Engineer: The target is a phenazine biosynthesis protein from Actinomycetes.

Target sequence: MDESDLARALAALHLSSDELVASAWIDNGPGWMGLVLRDAAAVLALQPDFAAFGDLDVGVIGAHPEGGPADYEVRAFVPGVGINEDPVTGSLNAGFGVWLIESGAAPASYTVAQGTTLGRTGRVSVWAEDGEIWVGGTTRVRITGEVEF

Starting minibinder: GRLYINPNYLFRIDELSDEELEEIIAAAARIAREEGTEVVIFFETPFGILARLRFYPSGILRFEIAEFEGSDRSDEEILADVERVAEAIARAL

A model of the two together, with the target as the first chain:
């Protein structure tokens, strides 16, 4: 992990290094900086300075206590693409799944709440199956089509 | 509906050039025809819209544009992302 990128992300999130449990670049195709915080409350309390991120895409994750809306809370900060925070992010949840399940830091099957601070109720499932990580959830199909090729 | 994504087949389109996007689509179509097998690929847009493209050996592509339930994206967000995917399909095929 490039320490200058991490220091910039921590500053933009108003976090000290003591509040960070773990960090990694998540390279499952898209580039994400992944940050593990102490718990979901820490994730939900973040008030990012999006101008300070530059072109970093940063994902954060923290565990909910038992009885919470899901096993983990996730937030995705994508200021470089003009929306600042993405309400539900398949690629980030996939990257966290690969990292945290394979390292043993998360169970082989878990659920995620995302979008909470935006008033959204994203729910995602992440699990290991036959040596691969899967991400799933209920979706709303908005458009379908068919093409001959 | 339900969506199941293997990360190895998920591409973020904002990190792809138009040429790369077209090459992925064209390769999937060619593999489906030449190997006689269904091929499935996924794109994720900057607004988190999921495009699943299923290529059949018969020469049919079926696609779905979807969002995770609870993300509550506007029609404008959906349509802005769909145009690039649709144009890439048209140019590649």
């Amino acid at each position: 992990m490039d320490e200058s990128d991490l220091a910039r992300a921590l500053a933009a999130l108003h976090l000290s290094s003591d509040e960070l449990v773990a960090s990694a670049w998540i390279d499952n195709g898209p580039g994400w900086m992944g940050l593990v915080l102490r718990d979901a409350a820490a994730v939900l309390a973040l008030q990012p300075d999006f101008a300070a991120f530059g072109d970093l895409d940063v994902g954060v994750i923290g565990a909910h206590p038992e009885g919470g809306p899901a096993d983990y809370e996730v937030r995705a900060f994508v200021p470089g693409v003009g929306i600042n925070e993405d309400p539900v992010t398949g690629s980030l949840n996939a990257g966290f799944g690969v990292w945290l399940i394979e390292s043993g830091a998360a169970p082989a099957s878990y659920t995620v709440a995302q979008g909470t601070t935006l008033g959204r109720t994203g729910r995602v499932s992440v699990w290991a199956e036959d040596g691969e990580i899967w991400v799933g959830g209920t979706t709303r199909v908005r458009i379908t089509g068919e093409v001959e090729f | 509906g339900r969506l199941y994504i293997n990360p190895n087949y998920l591409f973020r389109i904002d990190e792809l050039s138009d040429e790369e996007l077209e090459e992925i689509i064209a390769a999937a179509a060619r593999i489906a025809r030449e190997e006689g097998t269904e091929v499935v690929i996924f794109f994720e847009t900057p607004f988190g819209i999921l495009a699943r493209l299923r290529f059949y050996p018969s020469g049919i592509l079926r696609f779905e544009i979807a969002e995770f339930e609870g993300s509550d994206r506007s029609d404008e967000e959906i349509l802005a992302d769909v145009e690039r995917v649709a144009e890439a399909i048209a140019r590649a095929l």

Analyst: The structures are computed, so every effect on binding is a prediction, not a measurement.

Engineer: What do Leu3→Phe and Ile5→Met do in the binder's first strand?

Analyst: The mutant ranks about level, so the starting design remains the current lead. Both positions keep their backbone hydrogen bonds, to target Gly137 and Val135 respectively. Methionine adds packing against target Gly90 and Val135, without a net benefit.

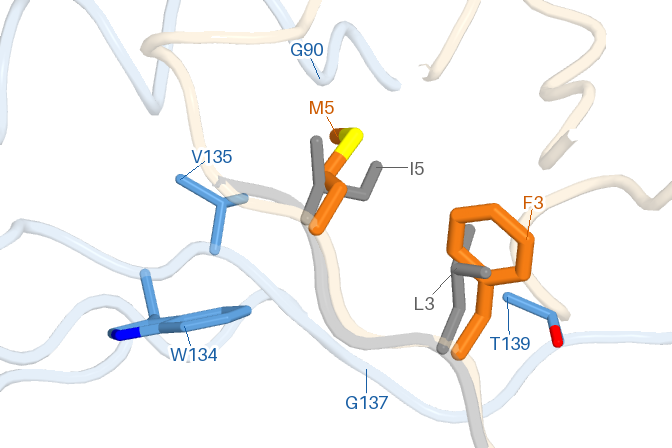
Leu3→Phe and Ile5→Met near target Val135, Gly137 and Thr139, with old side chains gray, new ones orange and target residues blue. Throughout, dashed lines are the polar contacts of just the one model drawn; a bond that most other predictions lack is treated as absent in the text.

Engineer: What about Arg2→Glu and Ile5→Met, with Pro7→Ala in the following loop?

Analyst: This comes out ahead in the prediction and becomes the current lead. Glu2 hydrogen-bonds to target Thr138, whereas arginine only grazed that strand, and Met5 rests against target Val135. Ala7 gains a backbone hydrogen bond with target Ile133, plausibly because alanine has the amide hydrogen that proline lacks. Any of these could contribute.

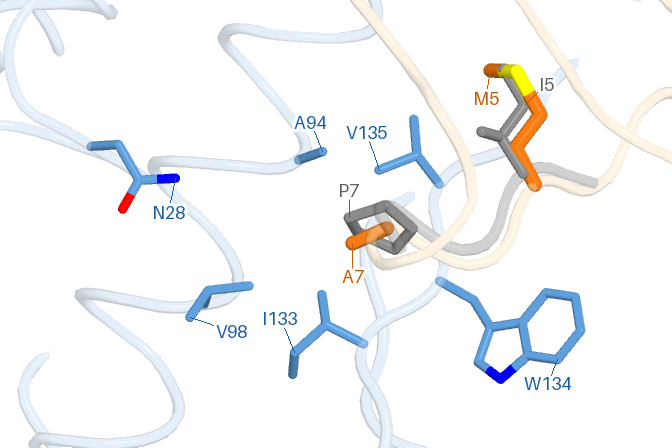
Pro7→Ala and Ile5→Met beside target Ala94, Ile133 and Val135.

Engineer: And Arg12→Leu in strand two, Glu44→Asp in strand three and Glu69→Arg in a loop?

Analyst: The calculation disfavors them. Binder positions 12 and 69 lose their salt bridges to target Asp57 and Arg140 respectively. The shorter Asp44 still bonds to target Ser91 but no longer reaches Gly90. These polar losses may share the blame.

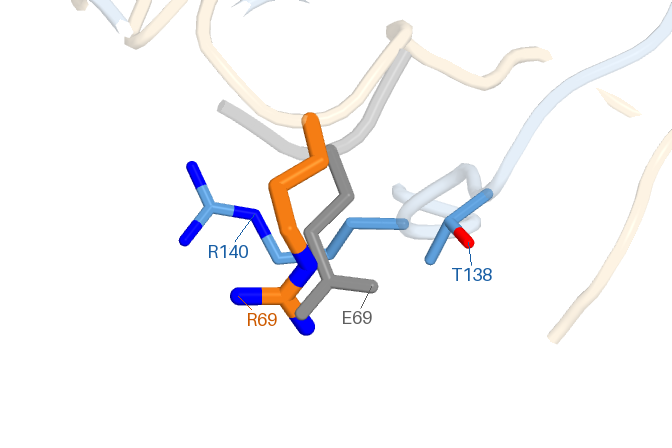
Glu69→Arg beside target Thr138 and Arg140.

Engineer: How do Phe55→Val and Leu61→Gln fare, in strands four and five?

Analyst: The modelled interaction gets weaker. Val55 falls short of target Phe149, and Gln61 keeps its backbone bond to target Val147 but loses the packing there. That hydrophobic patch probably prefers larger or less polar partners.

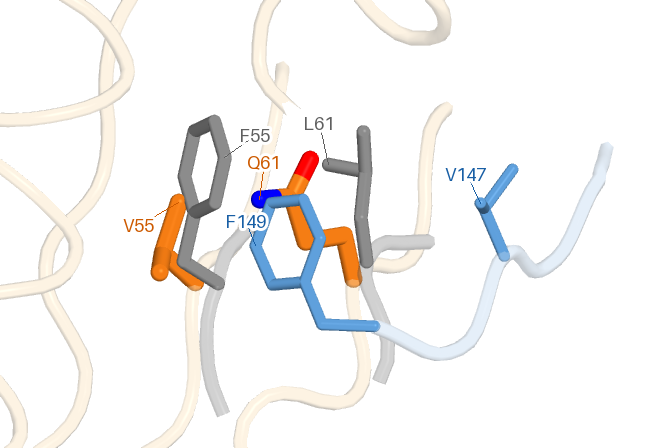
Leu61→Gln and Phe55→Val near target Val147 and Phe149.

Engineer: Suppose Glu44→Ser comes with the loop replacements Asn8→Thr and Asp72→Gln?

Analyst: That mutant ranks worse. Serine seems too short to reproduce glutamate's hydrogen bonds to target Gly90 and Ser91, and Thr8 loses a faint contact with target Glu132. A new hydrogen bond from Gln72 to target Arg120 does not compensate.

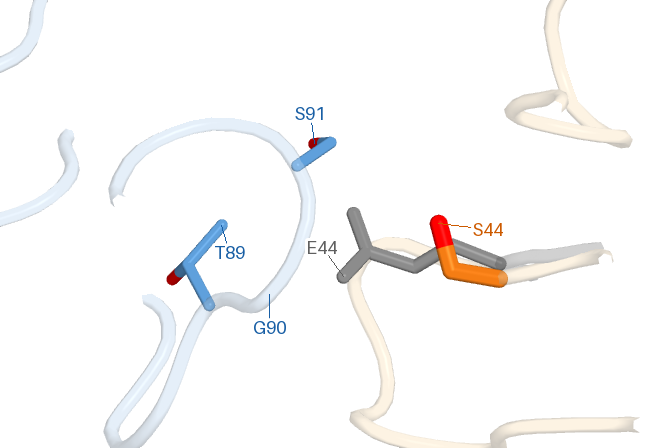
Glu44→Ser beside target Thr89, Gly90 and Ser91.

Engineer: What happens with Leu61→Phe plus Ile89→Arg in the second helix?

Analyst: It is expected to be a weaker binder. Phe61 stays on target Val147 but loses Phe149, while Arg89 gives up isoleucine's contact with Val147. Poorer nonpolar coverage of the target's tail is a likely cause.

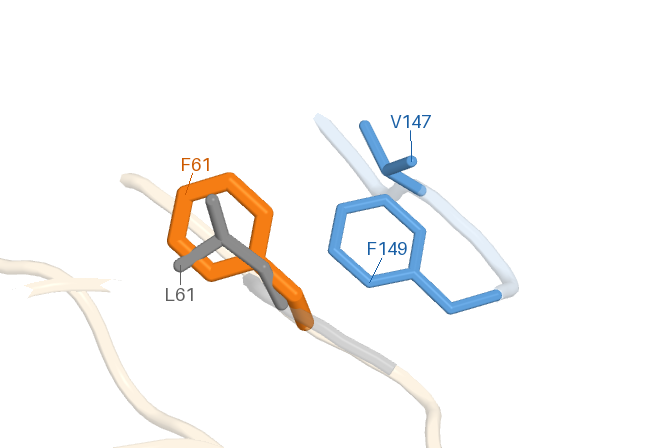
Leu61→Phe near target Val147 and Phe149.

Engineer: And Glu44→Thr together with Glu69→Tyr?

Analyst: They come out behind in the prediction. Thr44 touches target Ser91 without glutamate's hydrogen bonds. Tyr69 keeps the backbone bond to target Thr138 but, being neutral, cannot form the salt bridge to Arg140. Either missing carboxylate could matter.

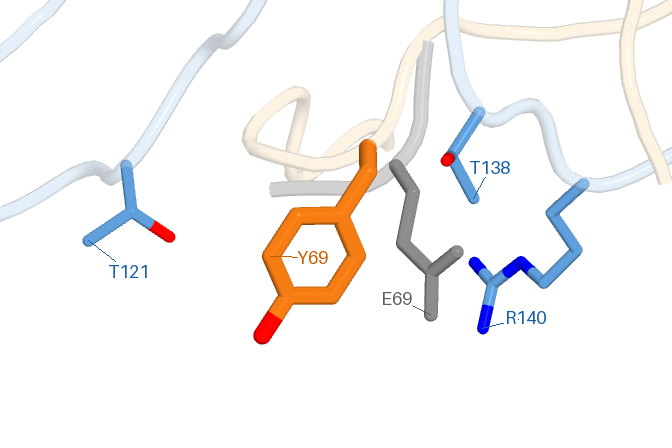
Glu69→Tyr among target Thr121, Thr138 and Arg140.

Engineer: What of Met5→Leu, with Phe47→Tyr in the loop after strand three?

Analyst: The pair ranks worse. Leu5 meets target Val135 as methionine did, and Tyr47 still lies against target Ile83, so the contacts do not explain the drop.

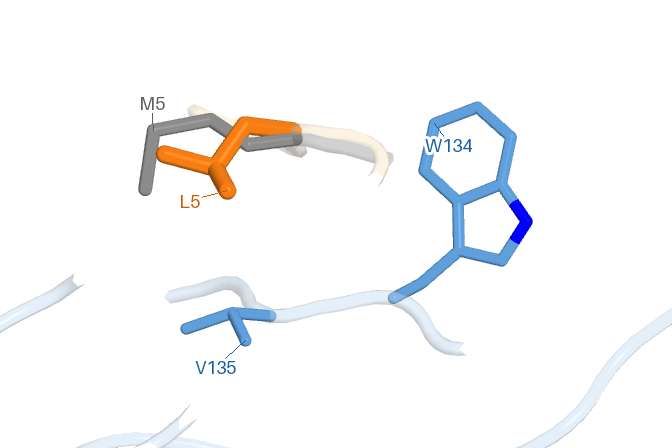
Met5→Leu beside target Trp134 and Val135.

Engineer: How about Phe68→Leu at the end of strand five, alongside Glu69→Tyr?

Analyst: This is disfavored by the calculation. The phenylalanine ring spans target Val88, Val124, Gly137 and Thr139, while the smaller leucine reaches only Val88 and Gly137. The salt bridge to target Arg140 also disappears again, so the effects cannot be separated.

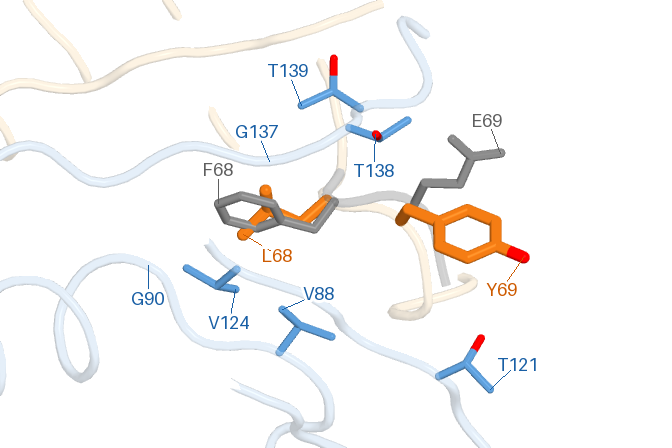
Phe68→Leu and Glu69→Tyr near target Val88, Val124, Thr138 and Thr139.

Engineer: What do the loop replacements Ala7→Gln and Glu15→Leu do?

Analyst: The ranking hardly moves, and neither is kept. Gln7 preserves the backbone bond to target Ile133 and also reaches Val98, while Leu15 firms up a marginal contact with target Pro30. The extra packing brings no evident advantage.

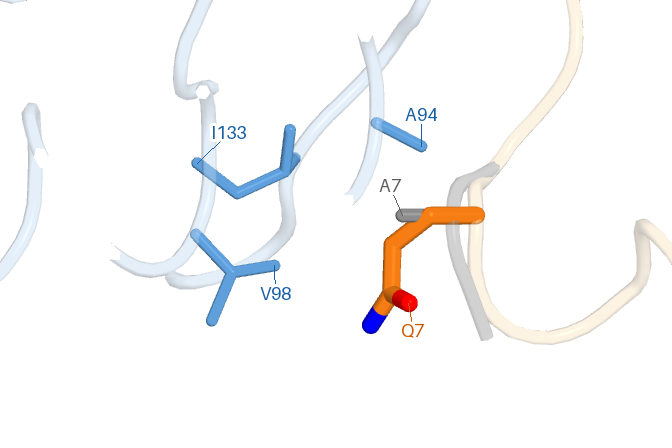
Ala7→Gln near target Ala94, Val98 and Ile133.

Engineer: And Leu10→His in strand two, Phe68→Leu, and Val82→Met in helix two?

Analyst: The modelled interaction weakens. His10 keeps target Ser91 but loses Gly90, and Met82 touches target Ile143 as valine did. Leu68 again lets go of target Val124 and Thr139, which suggests the ring matters, though neither mutant isolates it.

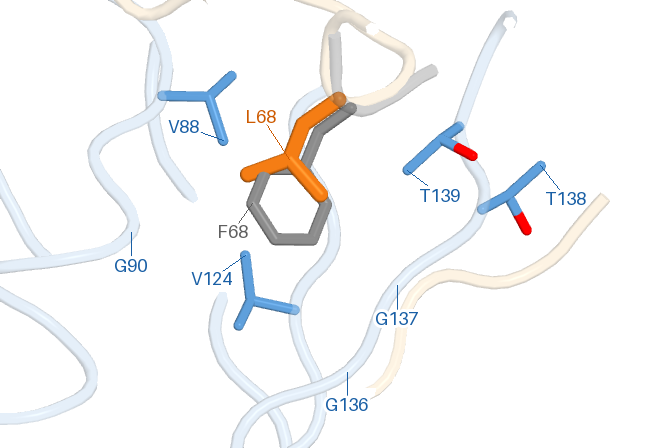
Phe68→Leu among target Val88, Val124, Gly137 and Thr139.

Engineer: What follows from Glu2→Arg and Met5→Ile, plus Ile13→Thr in a loop?

Analyst: The prediction is essentially unchanged, and the current lead stands. Arg2 also hydrogen-bonds to target Thr138 here, Ile5 keeps the backbone bond to target Val135, and position 13 has no lasting contact either way. Since positions 2 and 5 revert without apparent cost, Pro7→Ala may explain the earlier gain, although Thr13 clouds the comparison.

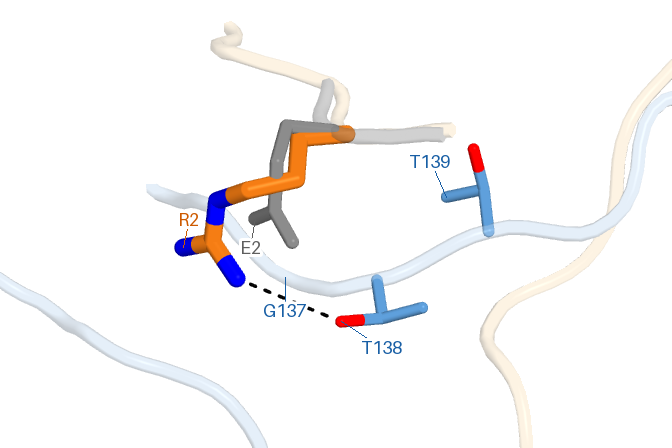
Glu2→Arg beside target Gly137, Thr138 and Thr139.

Engineer: How do Asp14→Glu in a loop and Asp75→Glu in helix two fare?

Analyst: The calculation favors this mutant, making it the current lead. Asp14 sat near the like-charged target Asp57, whereas Glu14 brushes target Val81 instead, perhaps easing repulsion. Yet Glu75 loses a salt bridge to target Arg142, so the contacts explain the gain only partly.

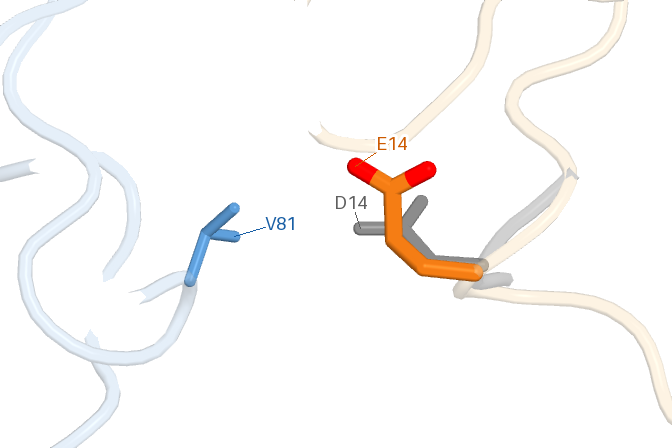
Asp14→Glu near target Val81.

Engineer: What about Leu3→Asn, Ala7→Asp and Arg12→Asn?

Analyst: They rank worse. Asn3 adds a hydrogen bond to target Thr139, but Asp7 loses the backbone bond to target Ile133. Asn12 gives up arginine's salt bridge to target Asp57 and its contacts with Trp32 and Ser91. Those losses probably outweigh the addition.

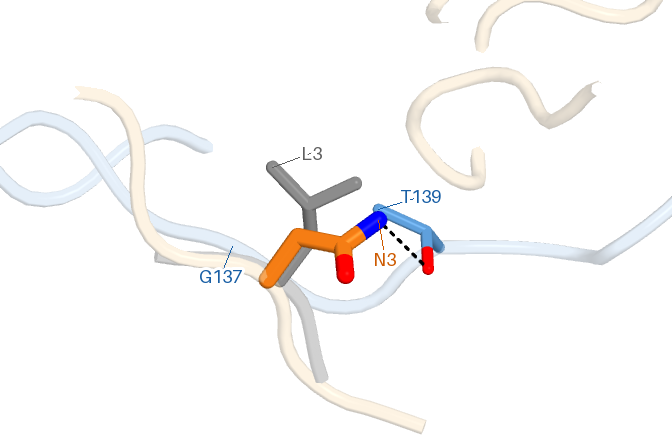
Leu3→Asn beside target Gly137 and Thr139.

Engineer: And Leu3→Phe with Asn8→Lys?

Analyst: The mutant comes out about even in the prediction and is not carried forward. Phe3 reproduces leucine's contacts. Lys8 turns a glancing contact with target Glu132 into a salt bridge, but binder Glu2 and Glu64 lose some packing, possibly offsetting it.

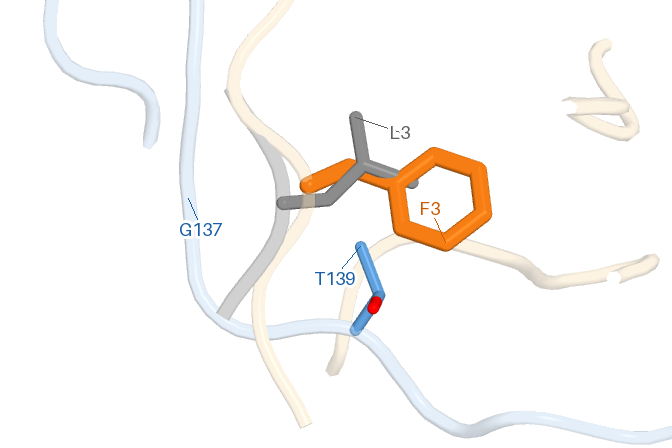
Leu3→Phe beside target Gly137 and Thr139.

Engineer: What do Arg33→Val in helix one and Ala66→Leu in strand five do?

Analyst: This is expected to be a stronger binder and becomes the current lead. Val33 stays against target Phe149, though without arginine's hydrogen bond to its backbone. Leu66 offers target Val141 more nonpolar surface than alanine did. Better hydrophobic fit is plausible at either site, and the binder's first strand also gains contacts.

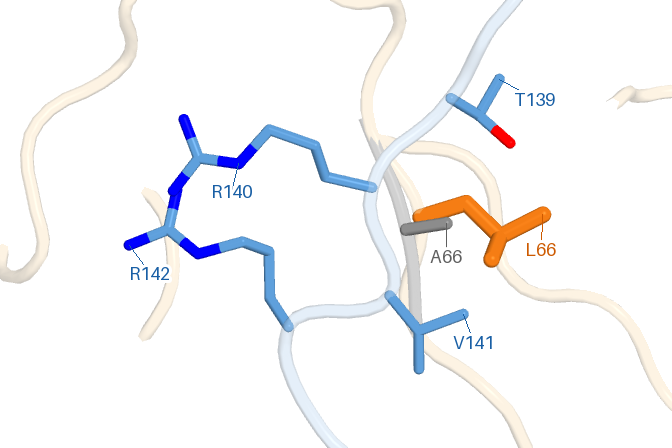
Ala66→Leu near target Arg140, Val141 and Arg142.

Engineer: Which design is best overall?

Analyst: That one, which ranks far better than the start and has a confidently predicted interface. It carries Arg2→Glu, Ile5→Met, Pro7→Ala, Asp14→Glu, Arg33→Val, Ala66→Leu and Asp75→Glu. Its Glu14 lies near target Asp57, casting doubt on eased repulsion as an explanation.

Final sequence: GELYMNANYLFRIEELSDEELEEIIAAAARIAVEEGTEVVIFFETPFGILARLRFYPSGILRFEILEFEGSDRSEEEILADVERVAEAIARAL

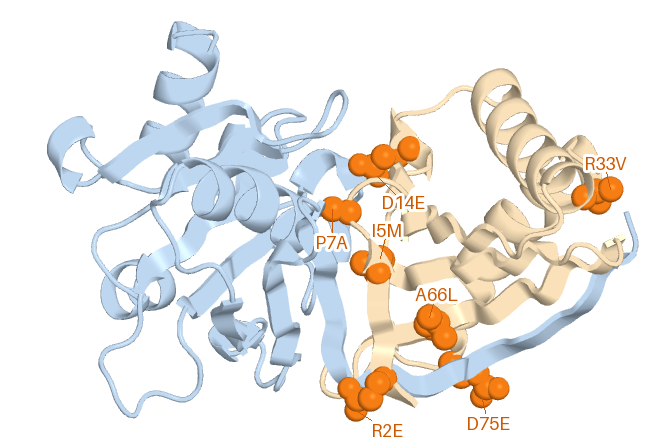
The final complex, with the target pale blue, the binder pale orange and side chains that differ from the start as orange spheres.

Engineer: What does this target want from a binder?

Analyst: The predictions favor backbone pairing of the binder's first and fifth strands along target Ile133 to Phe149. Alanine or glutamine at binder position 7 supports that pairing, while proline and aspartate lack the bond. Positions 2 and 3 tolerate some variation.

They also favor nonpolar binder side chains: Val33, Phe55, Leu61 and Ile89 around target Val147 and Phe149, Leu66 on target Val141, and the Phe68 ring across target Val88 and Val124. The preferred polar partners are Arg12 for target Asp57, Glu44 for target Gly90 and Ser91, and Glu69 near target Arg140.

Mutants that shorten Glu44, shrink Phe68, remove the native charge at 12 or 69, or put polar groups on the hydrophobic patch all rank worse. Because those replacements come in combinations, each individual preference remains an inference.